# Reading a nanobody's interface with VapC

The starting design is a nanobody modelled against bacterial ribonuclease VapC, with its three CDR loops gathered around a target helix and the loop and strand that follow it.

Target sequence: MRRIAIDTNIYISFKLNDQNVVEALRDCDLIGVDITVIAELFSGFSLGAKEKKNRQELEAFLNTPRVEVLLHDLETADYYALIVKKLKAKGRPIPTNDIWIAANAMKHGLALYSFDNHFEEIEGLLLLSTIRNDA

Starting nanobody: EVQLVESGGGLVQPGGSLTLSCAASGFTFPPYVLAWYRQAPGKKRELVAGINLFGWTEYADSVKGRFTISRDNAKNSVYLQMNSLRAEDTAVYYCAALQKYSRGRPFRDYWGQGTLVTVSS

Predicted structure:
Amino acid sequence: MRRIAIDTNIYISFKLNDQNVVEALRDCDLIGVDITVIAELFSGFSLGAKEKKNRQELEAFLNTPRVEVLLHDLETADYYALIVKKLKAKGRPIPTNDIWIAANAMKHGLALYSFDNHFEEIEGLLLLSTIRNDA
Amino acid sequence: EVQLVESGGGLVQPGGSLTLSCAASGFTFPPYVLAWYRQAPGKKRELVAGINLFGWTEYADSVKGRFTISRDNAKNSVYLQMNSLRAEDTAVYYCAALQKYSRGRPFRDYWGQGTLVTVSS
């Protein structure tokens, strides 16, 4: 039983038909998408002529019953502050959006599915390793 | 404005096959989850099968291996292939278009009028 959160690059890889990502997402019981990820996707979509199509496809993904949008609340903020404190103690800066994504994954008890090694610096965050087809 | 129209219902013998079709008009494909529900007399409406834009499918346990849902995005249509039909499959079958999130569209689910399937010897 797999309950995960995804980052922006995992969604993009899914849309590009990366078979490892496609199969991994198909097998999950719950897929959380942080509102920060959605904001990043909307921002990226606004740069091209296909914005309407890209938004509709994201909407179709988000409308899938096992896909849930994750909003931020005060508990998310508590996790955020804890992550920042520990990263500062280690001297390992991570982009602010990645901290929000990690905080909300931890708050919801979800393993984060990401290719980004920045998340390895976050203590207490469960990471879902993936099989990458590195030819 | 938005309409879902089912077709293909009818009388069929046990063990037989039937294909249901649902044509959608008045809305922009593809953001909806498309589904078939059924309701037998005196029973609650139940999910039979669902399919999303990406081809992810779900089936009720009672129909797994016998029914197949598919979609044709170019024709804005969804189909239910029903094989190995049983008397307990007798019901009115409804096509539905479901959403949780919307941008610039009415935030509601859409339902067809239903098509009757009777499985009887």

Numbering runs sequentially along each chain, not by an antibody scheme. CDR1 rests on target E59 and N63, CDR2 covers the surface around target F14 and F61, and CDR3 follows the target from E59 to V69. Every structure and binding outcome here is a prediction, with no affinity measurement behind it.

Each trial mutates the reference, meaning the best design so far. Mutations are always in the binder.

## CDR3 along the helix and strand

Q: What does R103→L do to the starting design?

A: It is predicted to boost binding, and the variant becomes the reference. Arginine puts a positive charge near target R55. Leucine keeps the backbone hydrogen bond to target E59 and packs against target F42 and E59, while binder Y101 gains a hydrogen bond to the target's V69 backbone. Trading repulsion for nonpolar contact probably explains the gain.

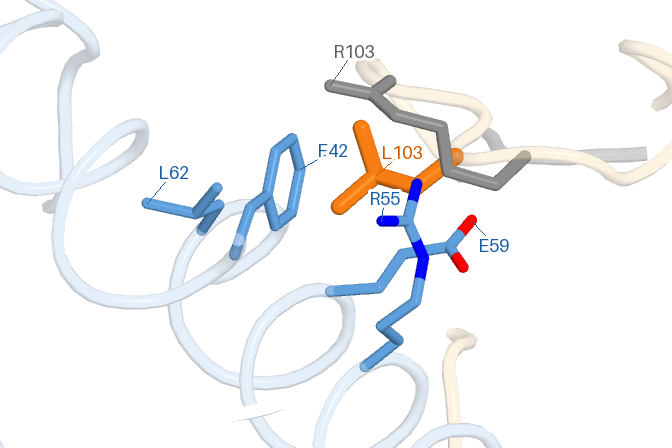
R103→L, with the old side chain gray, the new one orange, and target F42, R55, E59 and L62 blue. The close-ups each come from a single predicted structure, whose polar contacts are dashed; some don't hold up in repeat predictions, and the text doesn't count them.

Q: How does E58→P fare with Y101→N?

A: The pair is predicted to be strongly deleterious. In the reference, binder E58 lies against target P65, and Y101 contacts target L62, N63 and V69. The variant cannot be placed reliably. Losing the aromatic ring or constraining CDR2 with proline could each be responsible.

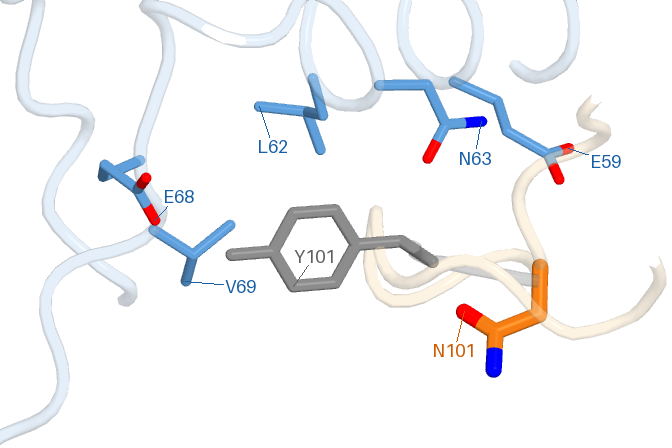
Y101→N laid onto the reference pose, near target L62, N63, E68 and V69.

Q: What about K100→N with S102→Y?

A: Together they are predicted to diminish binding sharply, leaving no dependable pose. Binder K100 forms a salt bridge with target E68 and hydrogen bonds to the target backbone at T64, P65 and V67, whereas S102 only grazes target E59. Asparagine lacks lysine's reach and charge, though tyrosine's bulk may also interfere.

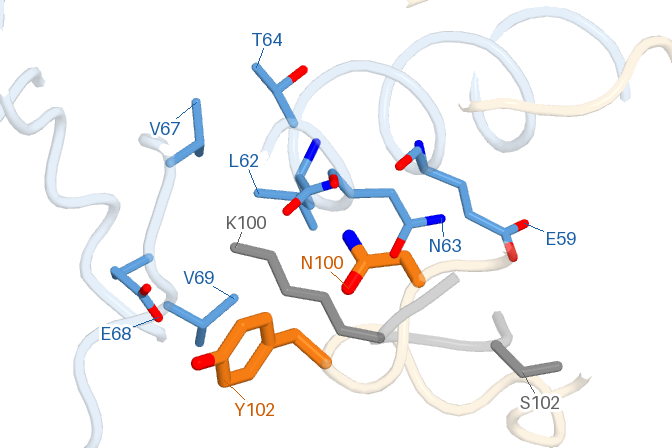
K100→N and S102→Y overlaid on the reference pose, with target E59, N63, T64, V67 and E68.

Q: What follows from S102→K plus L103→A?

A: This trial is predicted to be highly deleterious, and the binding geometry becomes uncertain. Alanine is probably too short to replace leucine against target F42 and E59, and lysine brings positive charge back to this part of the loop.

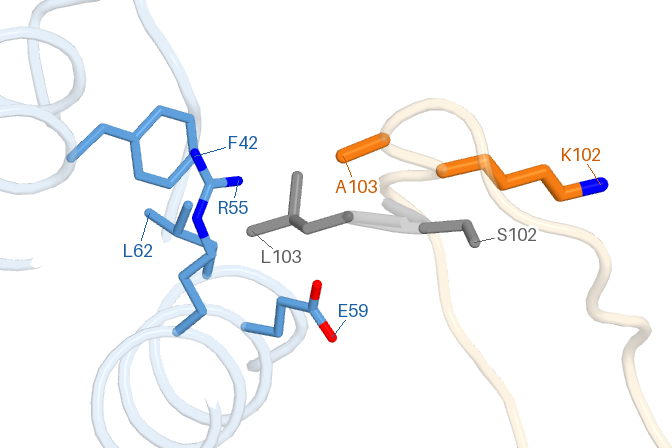
S102→K and L103→A beside target F42, R55, E59 and L62.

## The three loops around the helix

Q: How does P30→I with S102→G compare?

A: It is predicted to be beneficial, and both mutations carry forward. Binder P30 skims target A60, and isoleucine skims both that residue and Q56. Glycine makes no lasting contact, and binder L103 loses its backbone hydrogen bond to target E59. These contacts do not explain the gain.

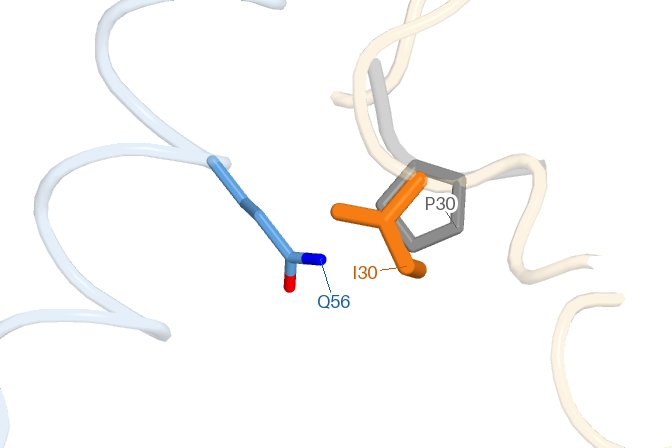
P30→I beside target Q56.

Q: What does L103→K do?

A: It is predicted to diminish binding. Leucine's packing against target E59 gives way to a positive charge near target R55, although binder Q99 gains contact with target N63. As with the original arginine, repulsion is the likely cost.

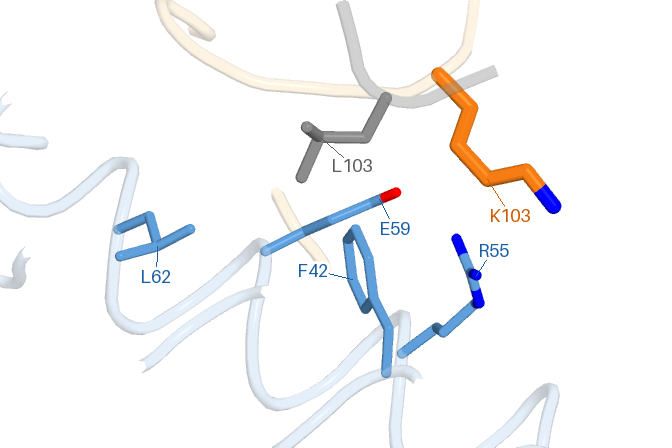
L103→K among target F42, R55, E59 and L62.

Q: And F54→L, in CDR2?

A: This mutation alone is predicted to be strongly deleterious. Phenylalanine nestles against target F14, A60 and F61, but leucine yields no trustworthy pose. Both are hydrophobic, so the patch seems to need the ring's size or flat shape.

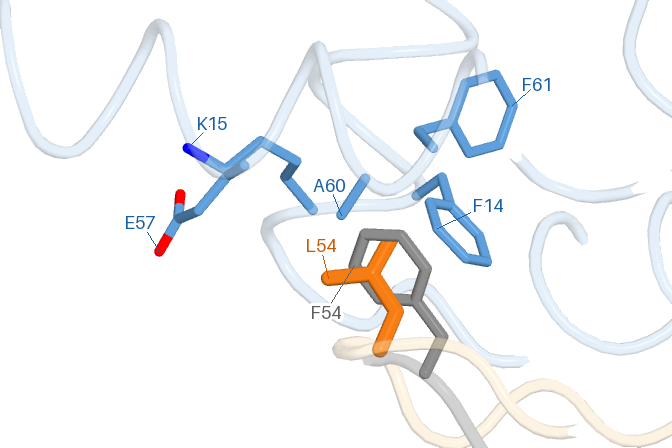
F54→L with target F14, A60 and F61.

Q: What happens with L34→M and Q99→R?

A: They are predicted to boost binding, and both join the reference. Glutamine only brushes target N63, whereas arginine packs against it and forms a salt bridge with target E59. Binder I30 settles onto target Q56, and binder V33 loosens from target N63. Neither residue at 34 makes steady target contact, so the salt bridge is the likelier cause, though it is not isolated.

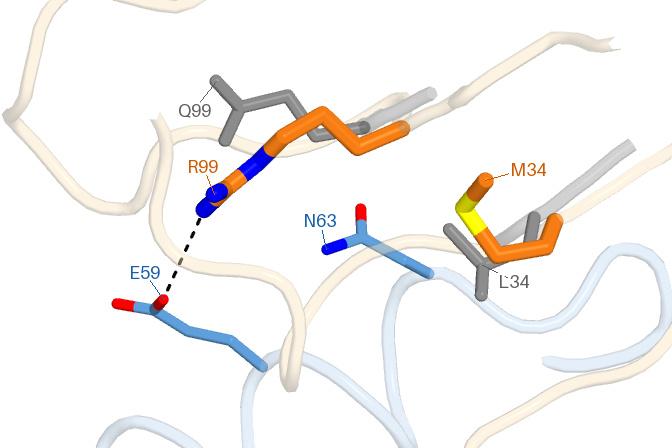
Q99→R and L34→M, with target E59 and N63.

Q: How do V33→P and L103→I fare?

A: They are predicted to be deleterious. Proline gains packing against target N63. Isoleucine keeps target F42 and E59 and restores the backbone bond to the latter, but loses target L62, which leucine reaches in this reference. Binder I30 also loses its packing on target Q56, and binder P31 its bond to target N63. The losses apparently outweigh the gains.

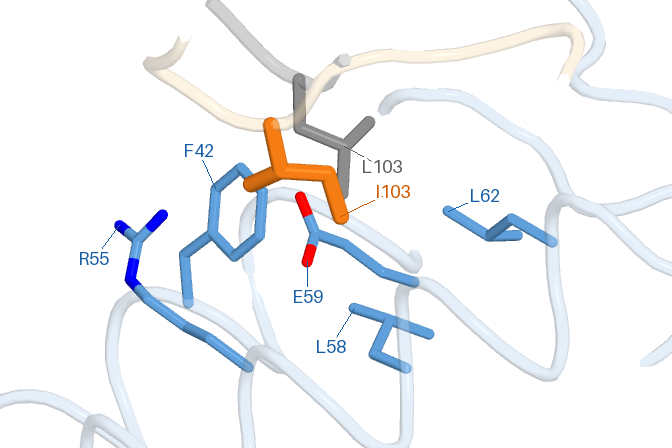
L103→I near target F42, E59 and L62.

## The aromatic contacts

Q: What is the effect of V33→T with Y101→D?

A: The combination is predicted to diminish binding greatly, and no reliable complex emerges. Binder V33 touches the target only lightly, but Y101 packs against target L62, N63 and V69 and hydrogen bonds to target E68. Aspartate would shed much of that packing and might repel the glutamate, though threonine may contribute too.

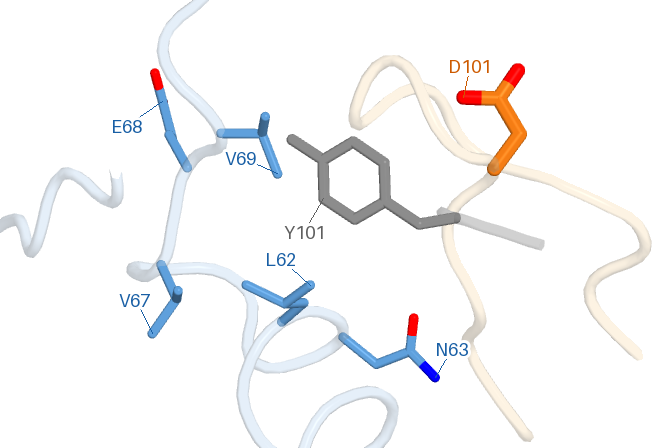
Y101→D beside target L62, N63, E68 and V69.

Q: What if F54→H accompanies W56→Q?

A: The result is predicted to be severely deleterious, with the nanobody's placement unresolved. Alongside binder F54, W56 spans target F14, L25, I31, F61, T64 and R66. Smaller, more polar side chains presumably cover this largely hydrophobic surface poorly.

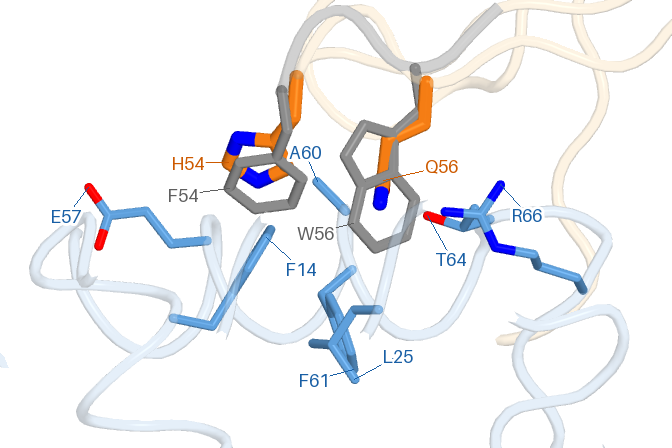
F54→H and W56→Q, with target F14, L25, A60, F61, T64 and R66.

Q: Where does F54→Y with L103→N lead?

A: It is predicted to diminish binding. Tyrosine keeps the ring's contacts, adds packing against target K15, and hydrogen bonds to K15 and the target's E57 backbone. Asparagine bonds to target R55 and E59 but gives up target F42 and L62. Binder V33 gains packing while I30 loses it. The new hydrogen bonds, which compete with water, may not repay the lost nonpolar contact.

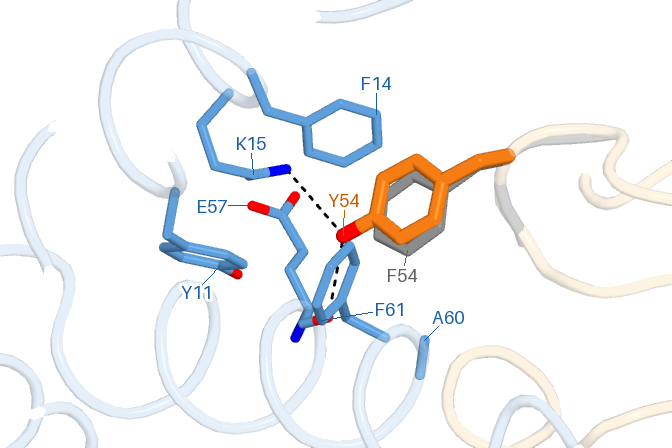
F54→Y among target F14, K15, E57, A60 and F61.

## Around target N63 and its neighbours

Q: What do P31→W and R99→N do?

A: They are predicted to diminish binding steeply, and the model finds no convincing pose. Binder P31 bonds through its backbone to target N63, where tryptophan may be too bulky. Neutral asparagine also cannot keep arginine's salt bridge to target E59.

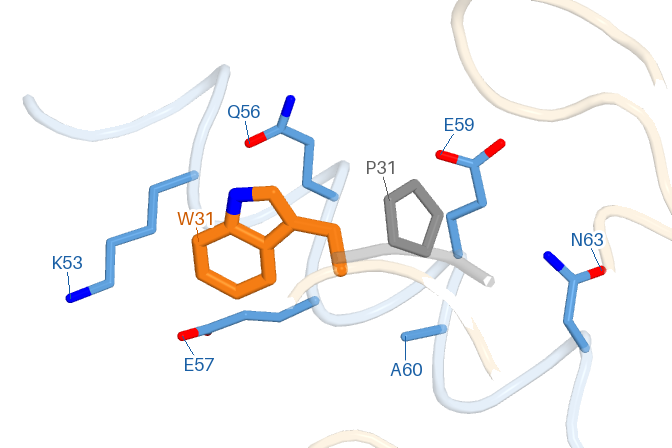
P31→W near target Q56, E59, A60 and N63.

Q: How about I30→W with K100→H?

A: This pair is predicted to be very deleterious, and its contacts cannot be assigned. Tryptophan replaces an isoleucine resting on target Q56. Histidine, shorter than lysine and mostly uncharged, probably cannot bridge target E68 and the nearby backbone. Either change could matter.

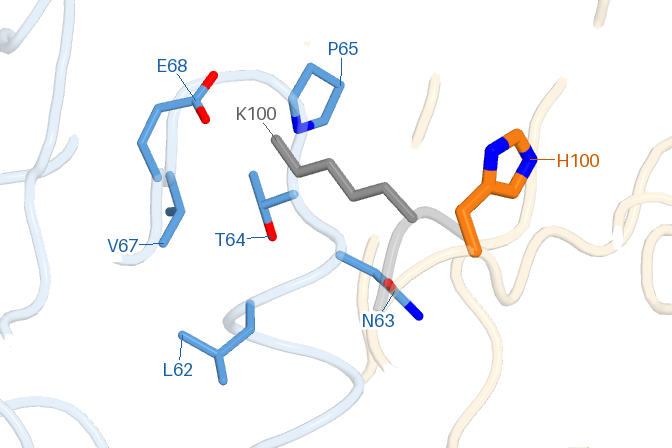
K100→H with target N63, T64, P65, V67 and E68.

Q: What comes of F54→Y with Y101→V?

A: They are predicted to be strongly deleterious. Tyrosine at 54 retains the packing and bonds to the target's E57 backbone. Valine keeps target L62 and the backbone bond to target N63, but loses target E68 and V69. Despite new packing by binder V33 and E58, the smaller footprint at 101 plausibly dominates.

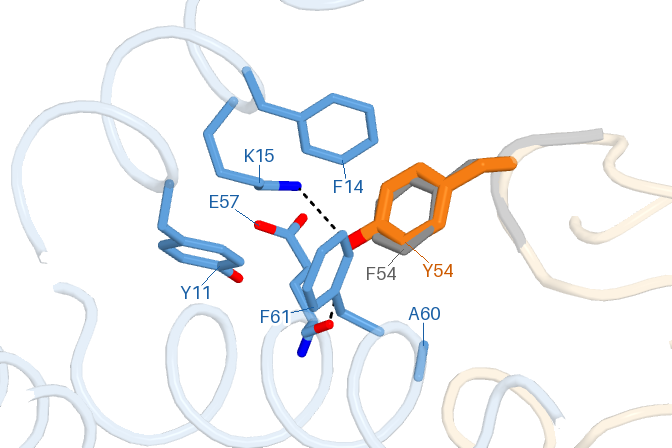
F54→Y beside target F14, E57, A60 and F61.

Q: What does P31→D do by itself?

A: It is predicted to diminish binding greatly. The backbone bond to target N63 is replaced by a hydrogen bond to target Q56, with the negative charge close to target E59. Binder L53, F54 and W56 lose packing on target E57, A60 and F61 respectively, suggesting that the disturbance spreads into CDR2.

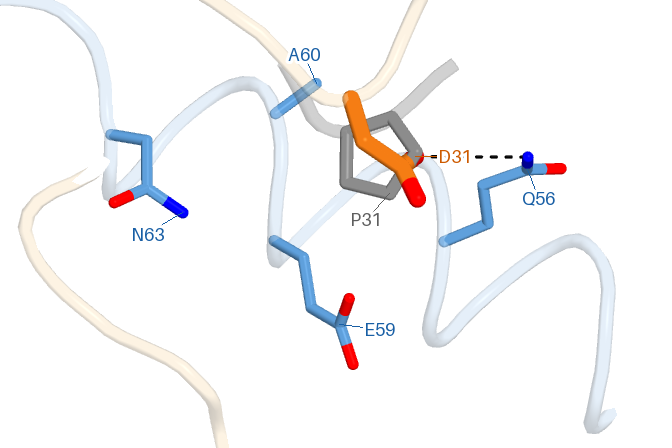
P31→D among target Q56, E59, A60 and N63.

## The interface as a whole

The best design of the series carries P30→I, L34→M, Q99→R, S102→G and R103→L. Its interface is modelled with confidence, and it is predicted to bind far better than the start.

Final nanobody: EVQLVESGGGLVQPGGSLTLSCAASGFTFIPYVMAWYRQAPGKKRELVAGINLFGWTEYADSVKGRFTISRDNAKNSVYLQMNSLRAEDTAVYYCAALRKYGLGRPFRDYWGQGTLVTVSS

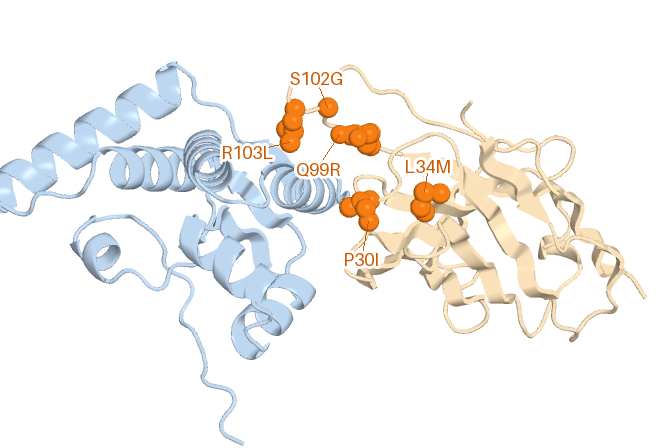
The final complex, with the target pale blue, the binder pale orange, and side chains that differ from the start as orange spheres.

The predictions favor aromatic binder residues, F54 and W56, over the hydrophobic patch around target F14 and F61. In CDR3 they favor the long, positive K100 reaching target E68 and the adjacent backbone, the ring of Y101 against target L62 and V69, and nonpolar L103 beside target F42. Binder R99 and R105 pair with target E59, while compact P31 holds target N63 through its backbone. Support for binder positions 56, 99, 100 and 101 comes only from paired mutations, and 105 is never varied.

The predictions argue against positive charge at binder 103, near target R55, and negative charge at binder 31, near target E59. They also discourage shrinking the aromatic anchors or trading nonpolar packing for extra hydrogen bonds.